The target is an AsnC family transcriptional regulator from Nitrososphaerota.

Target sequence: MPKAYILINTEPDVEEEFIEEVNKLDGIVEVASVYGRYDFVVIVKSDTMEKVKDIITWKIRRIRSVKSTITLIGV

Starting nanobody, numbered sequentially along the chain: QVQLQESGGGSVQAGGSLRLSCVASGSTSGIEIMDWYRQAPGKQRELVAGIDSEGRTDYGDFVKGRFTISRDNAKNTVYLQMDSLKPEDTAVYYCAAYDFLFFVPDEIYWGHGTQVTVSS

Backbone model:
């Protein structure tokens, strides 16, 4: 199944809100808080890459706290 | 770069209608979704409607069939038809556009906002 790793920066002081919202979504394999340039890594997996893209574009990027994302393809 | 220009806001009586327009210009070929959001004073910004390049749509729960999003690809324009307006629909309405590219940061583009005021 296609998989993507999304590196996410959020607005400050909204970590709980982001985690709560992302865990409501289908296709989320893992949400990890990370130390470094990004605040979170989210792993998305679905039947097709188009469905993976839809989760990212229609759902994840619409979470109000999300400032920026970068998407890496899983192999 | 993408620039978004909203228009069509204004004042209307409850039960009335307005049609908002958002024209996209610049490097628009990468845009996957265009959204309308709204924000009333003291409230959080909330999704009103979105439409993708294939014409698929999504609506905020409060819309309840009163608003319709559409697009005119020839004009790079997205519309929000707002019918049966209520005083609680009073807000600044923002157009947003989202690209999607692998391996580079995604861009979110915002318009200036257009005021919608619904009087009882």

Every structure and outcome here reflects how a prediction model saw the interface, and none was measured in a lab.

## Mutant 1: Position 104

The nanobody swap V104→Y was predicted to be harmless. The valine, in CDR3, only grazed the target's T69 and I70, and the much larger tyrosine did no more. The extra ring apparently found nothing to rest against, and the starting design remained the parent sequence.

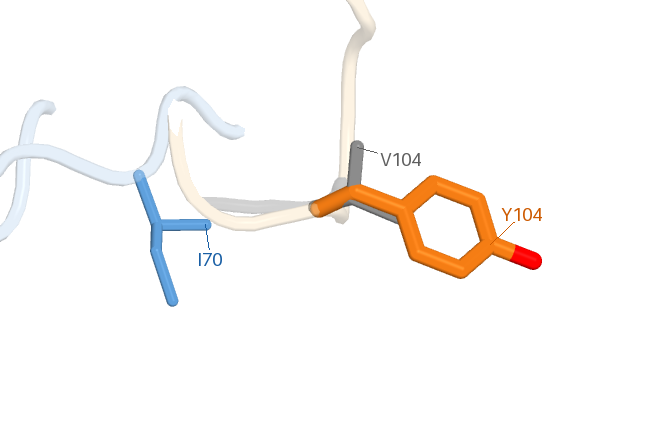
V104→Y beside target I70, with the old side chain in gray, the new one in orange and the target in blue. The close-ups each come from a single predicted structure, whose polar contacts are dashed; a bond that most other predictions lack is treated as absent in the text.

## Mutant 2: Positions 54, 98 and 102

With E54→G/Y98→R/F102→L, predicted affinity stayed about level. Glycine removed a CDR2 acid that sat near the target's acidic E50. In CDR3, however, arginine gave up the tyrosine's contact with target R61 and put a positive charge near R62, so one repulsion may have replaced another. Leucine at 102 kept target T71 and I73 but no longer reached M49. None of the swaps was kept.

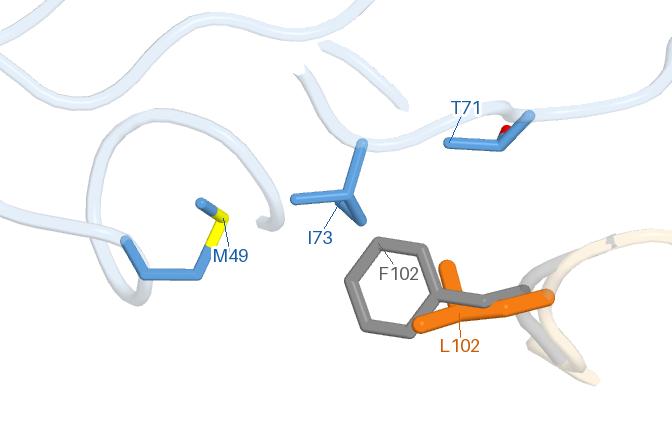
F102→L with target M49, T71 and I73.

## Mutant 3: Smaller side chains in CDR3

F102→L/F103→G/I108→V was predicted to be helpful. Leucine again lay against target T71 and I73 without reaching M49. Glycine gave up the phenylalanine's contacts with target L72 and I73 but preserved the backbone hydrogen bond to T71, which needs no side chain. Position 108 went from brushing target K67 to brushing R61.

Lost contacts don't readily explain a gain, though a slimmer, more flexible loop may have fitted the target strand better. All three swaps entered the parent sequence.

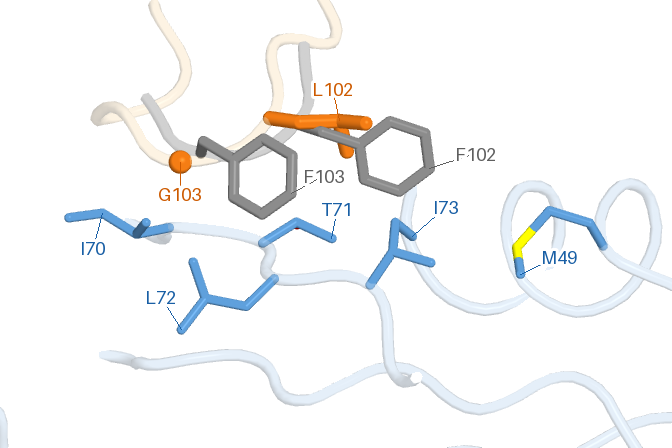
F103→G and F102→L with target M49, I70, T71, L72 and I73.

## Mutant 4: Position 99

Predicted affinity increased with D99→E. Before and after, this CDR3 residue made a backbone hydrogen bond to the target's R61. Glutamate carries the same charge as aspartate on a side chain one carbon longer, and the contacts don't show why that mattered. The swap was carried forward.

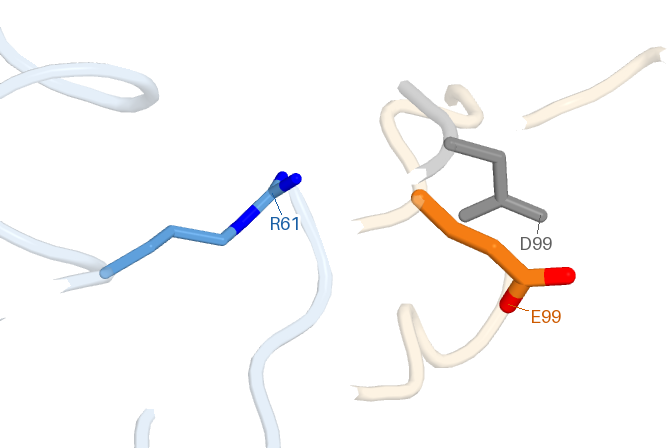
D99→E beside target R61.

## Mutant 5: Positions 50 and 52

G50→Y/D52→G was predicted to be very harmful. In CDR2, G50 had hardly met the target's W58 and R62, whereas tyrosine pressed against both. Glycine at 52 lost most of the aspartate's contact with W58. Over in CDR3, Y98 gained contact with target T57, while E99 lost its bond to R61.

The new bulk may have disturbed how the nanobody sat, or D52 may have been missed. The parent sequence was retained.

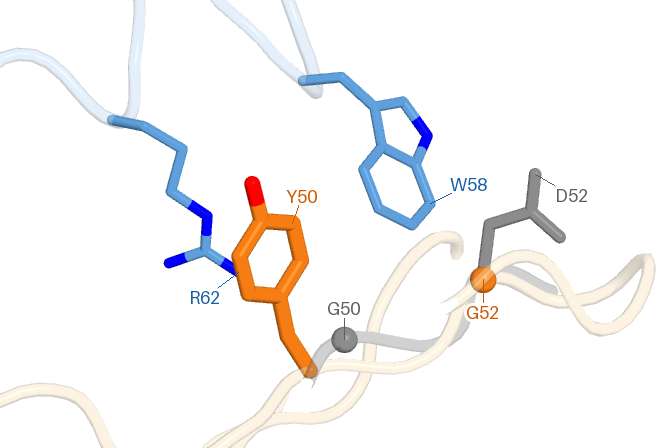
G50→Y and D52→G with target W58 and R62.

## Mutant 6: Position 107

E107→N decreased predicted affinity. Neither residue had a stable contact with the target from this CDR3 position, yet the nanobody shifted. Its I33 and D35 picked up target R61 and its Q44 settled against R64, while E32 lost its salt bridge to target K53 and E99 its bond to R61. The effect was presumably indirect, perhaps through the shape of the loop, and the swap was dropped.

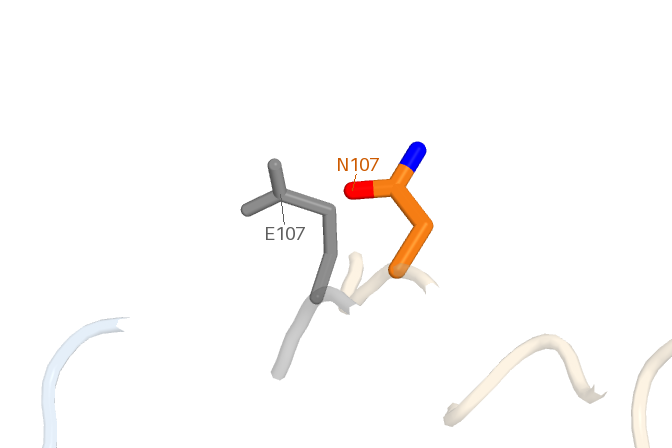
E107→N, with no target residue near enough to be drawn.

## Mutant 7: Positions 100 and 104

The CDR3 pair F100→Y/V104→Q came out as harmless in the prediction. F100 had rested against target K53, I56, T57 and T71, and tyrosine, a similar ring, kept all but I56. Glutamine at 104 skimmed target T69 and I70 as valine had. The nanobody's E99 lost its bond to R61 at no evident overall cost. The parent sequence did not change.

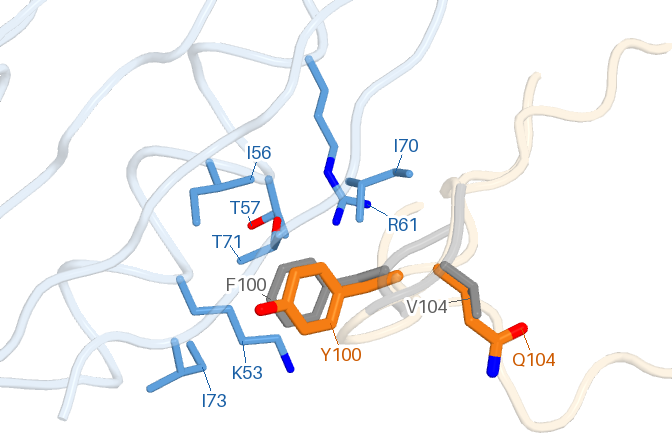
F100→Y and V104→Q with target K53, I56, T57, R61, I70, T71 and I73.

## Mutant 8: Positions 33 and 101

I33→L/L101→E left predicted affinity essentially unchanged. In CDR1, isoleucine had touched target T57 and W58, and leucine held on to W58 alone. In CDR3, L101 had only a glancing contact with target T71, and glutamate had nothing lasting. Tolerance of a charge in place of a leucine suggests that position 101 lay outside the core of the interface. Neither swap was adopted.

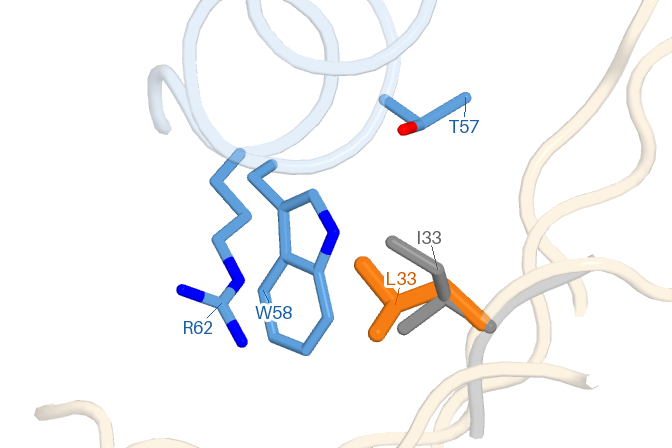
I33→L with target T57, W58 and R62.

## Mutant 9: Positions 101 and 106

Predicted affinity decreased sharply with L101→H/D106→Q, and the nanobody could no longer be placed reliably on the target. D106 in CDR3 had formed a salt bridge with target R61 and hydrogen-bonded to T69, including backbone to backbone. Glutamine is longer and neutral, so it cannot supply that salt bridge.

Since L101 made little contact and had already tolerated glutamate, the loss of D106 is the likelier cause. The mutant was discarded.

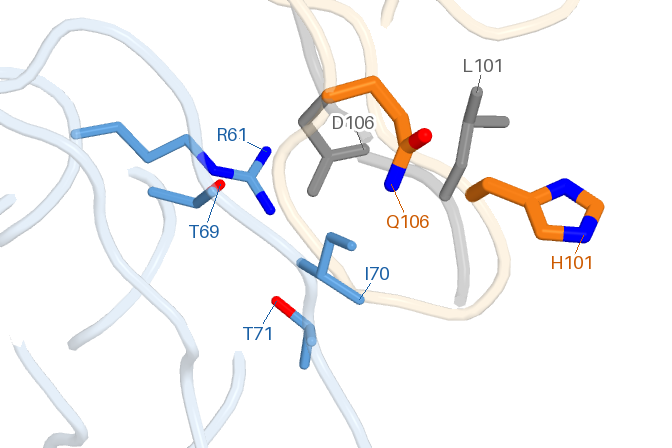
D106→Q and L101→H laid onto the parent's pose, with target R61, T69, I70 and T71.

## Mutant 10: Positions 33, 54 and 101

I33→L/E54→D/L101→E was predicted to be harmless. The swaps at 33 and 101 behaved as in mutant 8. The shorter acid at nanobody position 54 no longer sat close to target E50, and neighboring D52 gained a hydrogen bond to target W58. Both changes look favorable on paper, but they brought no clear benefit, and the parent sequence stood.

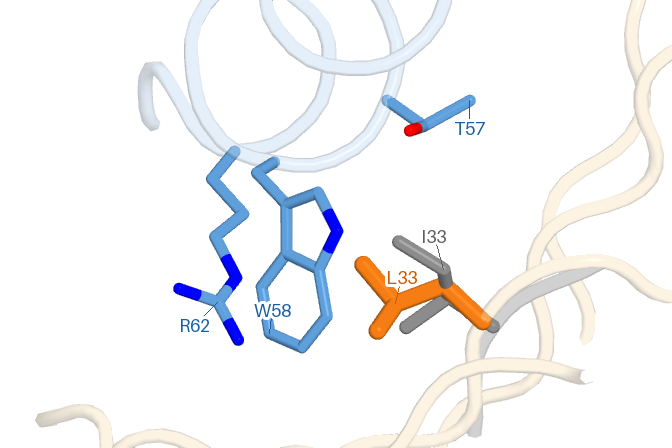
I33→L beside target T57, W58 and R62.

## Mutant 11: Positions 33, 100 and 106

The prediction for I33→E/F100→R/D106→Y was strongly harmful, with no dependable binding position. Glutamate put a charge where I33 had offered a hydrophobic surface to target T57 and W58. Arginine brought a positive charge to a spot beside target K53, and tyrosine removed the acid that paired with target R61. Any of these could have done the damage, and none was kept.

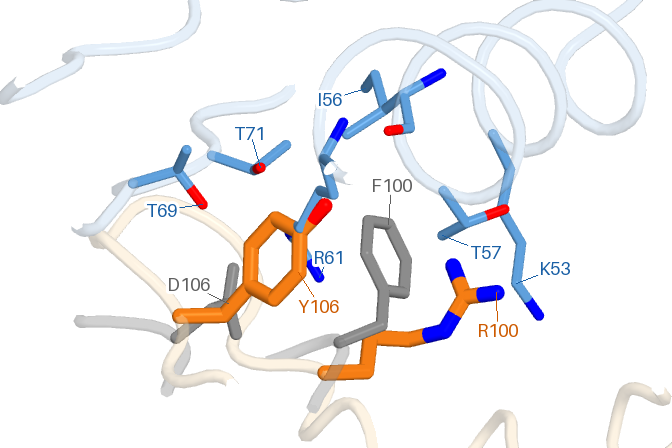
D106→Y and F100→R laid onto the parent's pose, with target K53, I56, T57, R61, T69 and T71.

## Mutant 12: Tyrosines in CDR3

F100→Y/E107→Y increased predicted affinity. Where E107 had no lasting contact, Y107 leaned on target S68 and made a backbone hydrogen bond to R61. Y100 stayed against target K53 and T57 while letting go of I56 and T71. Nearby, D106 lost a hydrogen bond to target T69 but kept its backbone pairing.

F100→Y had brought no gain in mutant 7, so Y107 seems the likelier contributor, although it was never tried alone. Both tyrosines joined the parent sequence.

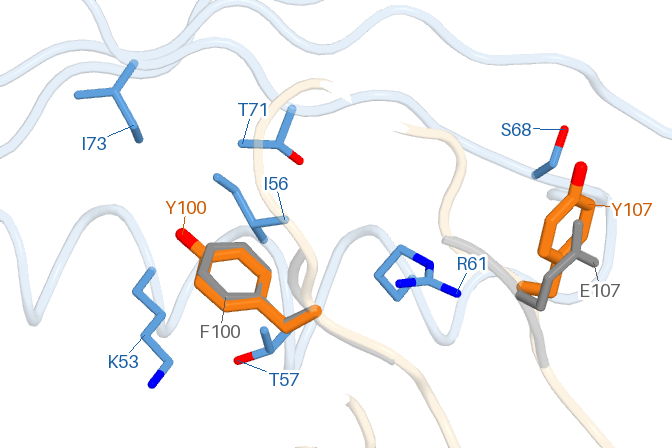
F100→Y and E107→Y with target K53, I56, T57, R61, S68, T71 and I73.

## Mutant 13: Positions 50, 58 and 99

A large decrease in predicted affinity followed G50→N/D58→L/E99→P. In CDR2, both N50 and L58 touched the target's W58, but leucine could not replace the aspartate's salt bridge to R62. Proline at 99 preserved the backbone bond to target R61.

Elsewhere, framework residues Q44 and L47 lost contacts with target R64 and R62, respectively, and D106 lost its salt bridge to R61. A looser hold on this cluster of arginines probably explains the result. The swaps were rejected.

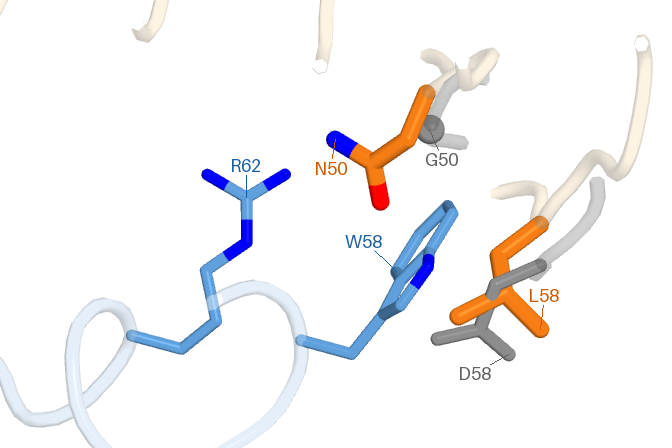
D58→L and G50→N with target W58 and R62.

## Mutant 14: Positions 56, 57 and 98

The nanobody swaps R56→L/T57→F/Y98→H were predicted to be very harmful. R56 in CDR2 had formed a salt bridge with the target's D54, which leucine traded for contact with W58. Phenylalanine at 57 only grazed W58, like the threonine before it. In CDR3, the smaller histidine merely brushed target R61 and R62, where tyrosine had lain against R61. The lost charge pair and reduced packing may both have counted, and the parent sequence was kept.

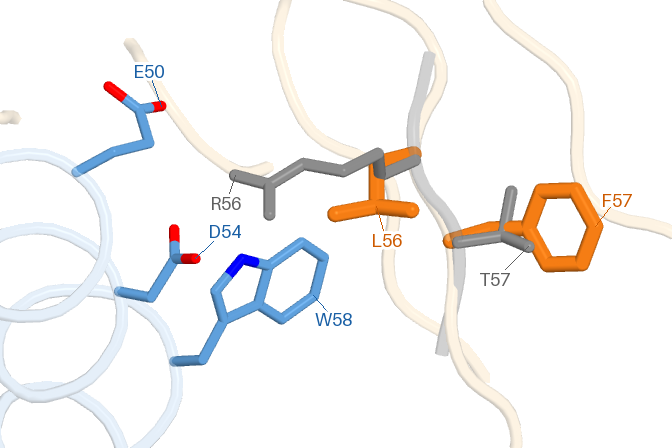
R56→L and T57→F with target E50, D54 and W58.

## Mutant 15: Position 54

On its own, the nanobody's E54→D made little difference to predicted affinity. Shortening this CDR2 side chain again drew its charge away from target E50, while framework Q44 lost its hydrogen bond to target R64. Together with mutants 2 and 10, this suggests that the repulsion from E50 cost little. The swap was not carried forward.

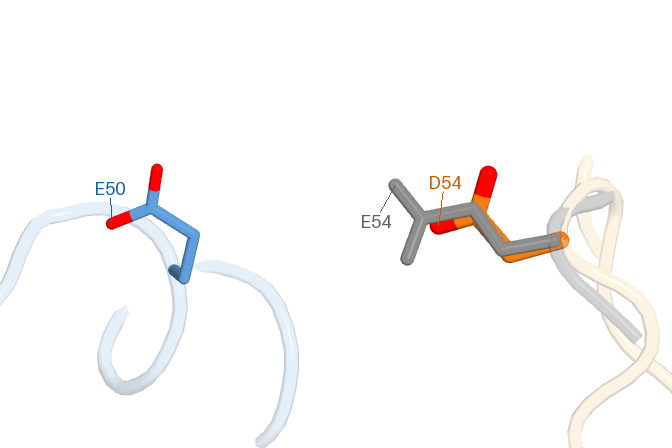
E54→D near target E50.

## Mutant 16: Positions 58, 100 and 107

Predicted affinity decreased steeply for D58→A/Y100→G/Y107→I, and no trustworthy pose emerged. Alanine removed the CDR2 acid that paired with target R62 and touched W58. Glycine deleted the ring lying on target K53 and T57, and isoleucine replaced the tyrosine beside S68. With separate parts of the interface altered at once, the blame cannot be assigned. The mutant was set aside.

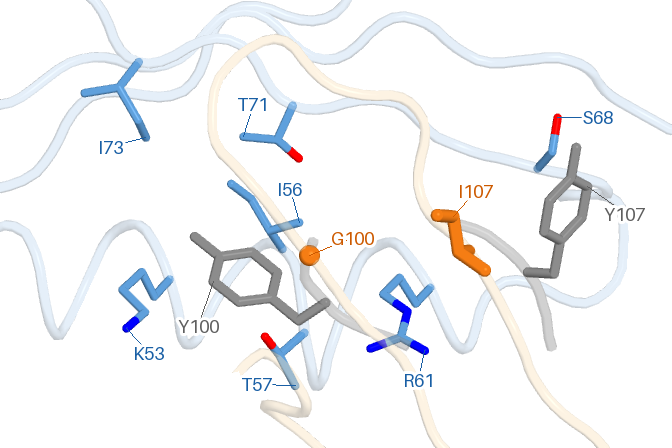
Y100→G and Y107→I laid onto the parent's pose, with target K53, I56, T57, R61, S68, T71 and I73.

## Mutant 17: Positions 32, 33 and 105

E32→D/I33→L/P105→E was predicted to be helpful. In CDR1, D32 kept the salt bridge to target K53 with less packing, and L33 touched target W58 and R62 instead of T57 and W58. In CDR3, proline had contacted only target I70. Glutamate kept that contact and extended to Y38 and S68, hydrogen-bonding to both, although framework Q44 lost its bond to target R64.

A carboxylate suits such hydroxyl-bearing neighbors, so E105 is a plausible source of the gain, but no mutant isolated it. All three swaps passed into the parent sequence.

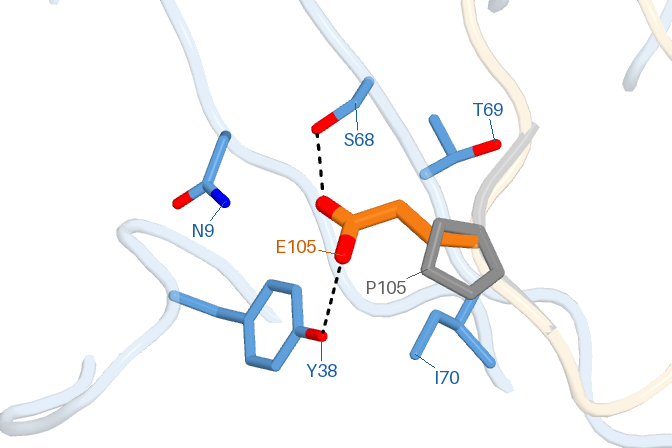
P105→E with target N9, Y38, S68, T69 and I70.

## Mutant 18: Positions 105 and 106

E105→P/D106→N greatly decreased predicted affinity and left the nanobody's placement uncertain. Proline removed the side chain that had reached target Y38 and S68. Asparagine is close to aspartate in shape but lacks the charge for a salt bridge with target R61.

Earlier parents had docked with P105, so suspicion falls mainly on the loss of D106, in line with mutants 9 and 11. Neither swap was kept.

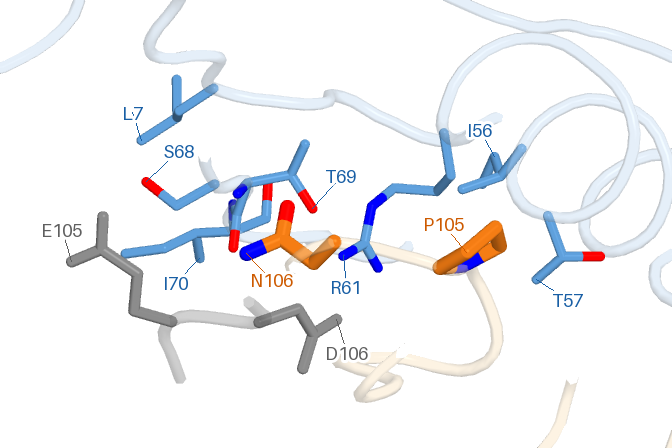
E105→P and D106→N laid onto the parent's pose, with target L7, I56, T57, R61, S68, T69 and I70.

## What the predictions favor

Mutant 17 was the best design overall, with a confidently modelled interface and a large predicted improvement over the start. It carried E32→D/I33→L/D99→E/F100→Y/F102→L/F103→G/P105→E/E107→Y/I108→V.

Final sequence: QVQLQESGGGSVQAGGSLRLSCVASGSTSGIDLMDWYRQAPGKQRELVAGIDSEGRTDYGDFVKGRFTISRDNAKNTVYLQMDSLKPEDTAVYYCAAYEYLLGVEDYVYWGHGTQVTVSS

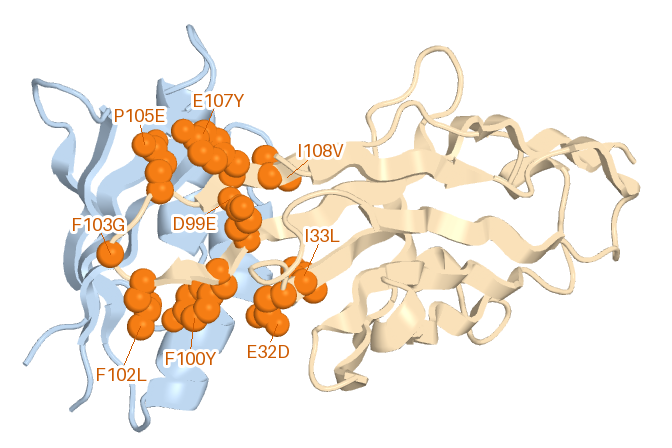
The final complex, with the target in pale blue, the nanobody in pale orange and side chains that differ from the start as orange spheres.

The predictions favored a binder that answers this target's charges. The nanobody's D106 paired with target R61, D35 and D58 with R62, an acid at 32 with K53, and R56 with D54. Around those salt bridges, they favored an aliphatic residue at 33 against target W58, and aromatic rings at 98 against the arginines and at 100 against K53 and T57.

CDR3 also paired its backbone with a target strand, through G103 to T71 and D106 to T69. The better designs combined this with leucine at 102, glutamate at 99, and glutamate at 105 and tyrosine at 107 near target S68. Nanobody positions 54 and 104 seemed indifferent to the swaps tried, and 101 accepted glutamate.

The clearest thing to avoid is replacing the nanobody's D106 or D58, since every mutant that did so fared far worse in the predictions, though always alongside other swaps. With the same caveat, the predictions argued against enlarging G50, putting glycine or arginine at 100, and trading the R56 salt bridge for more hydrophobic contact with target W58.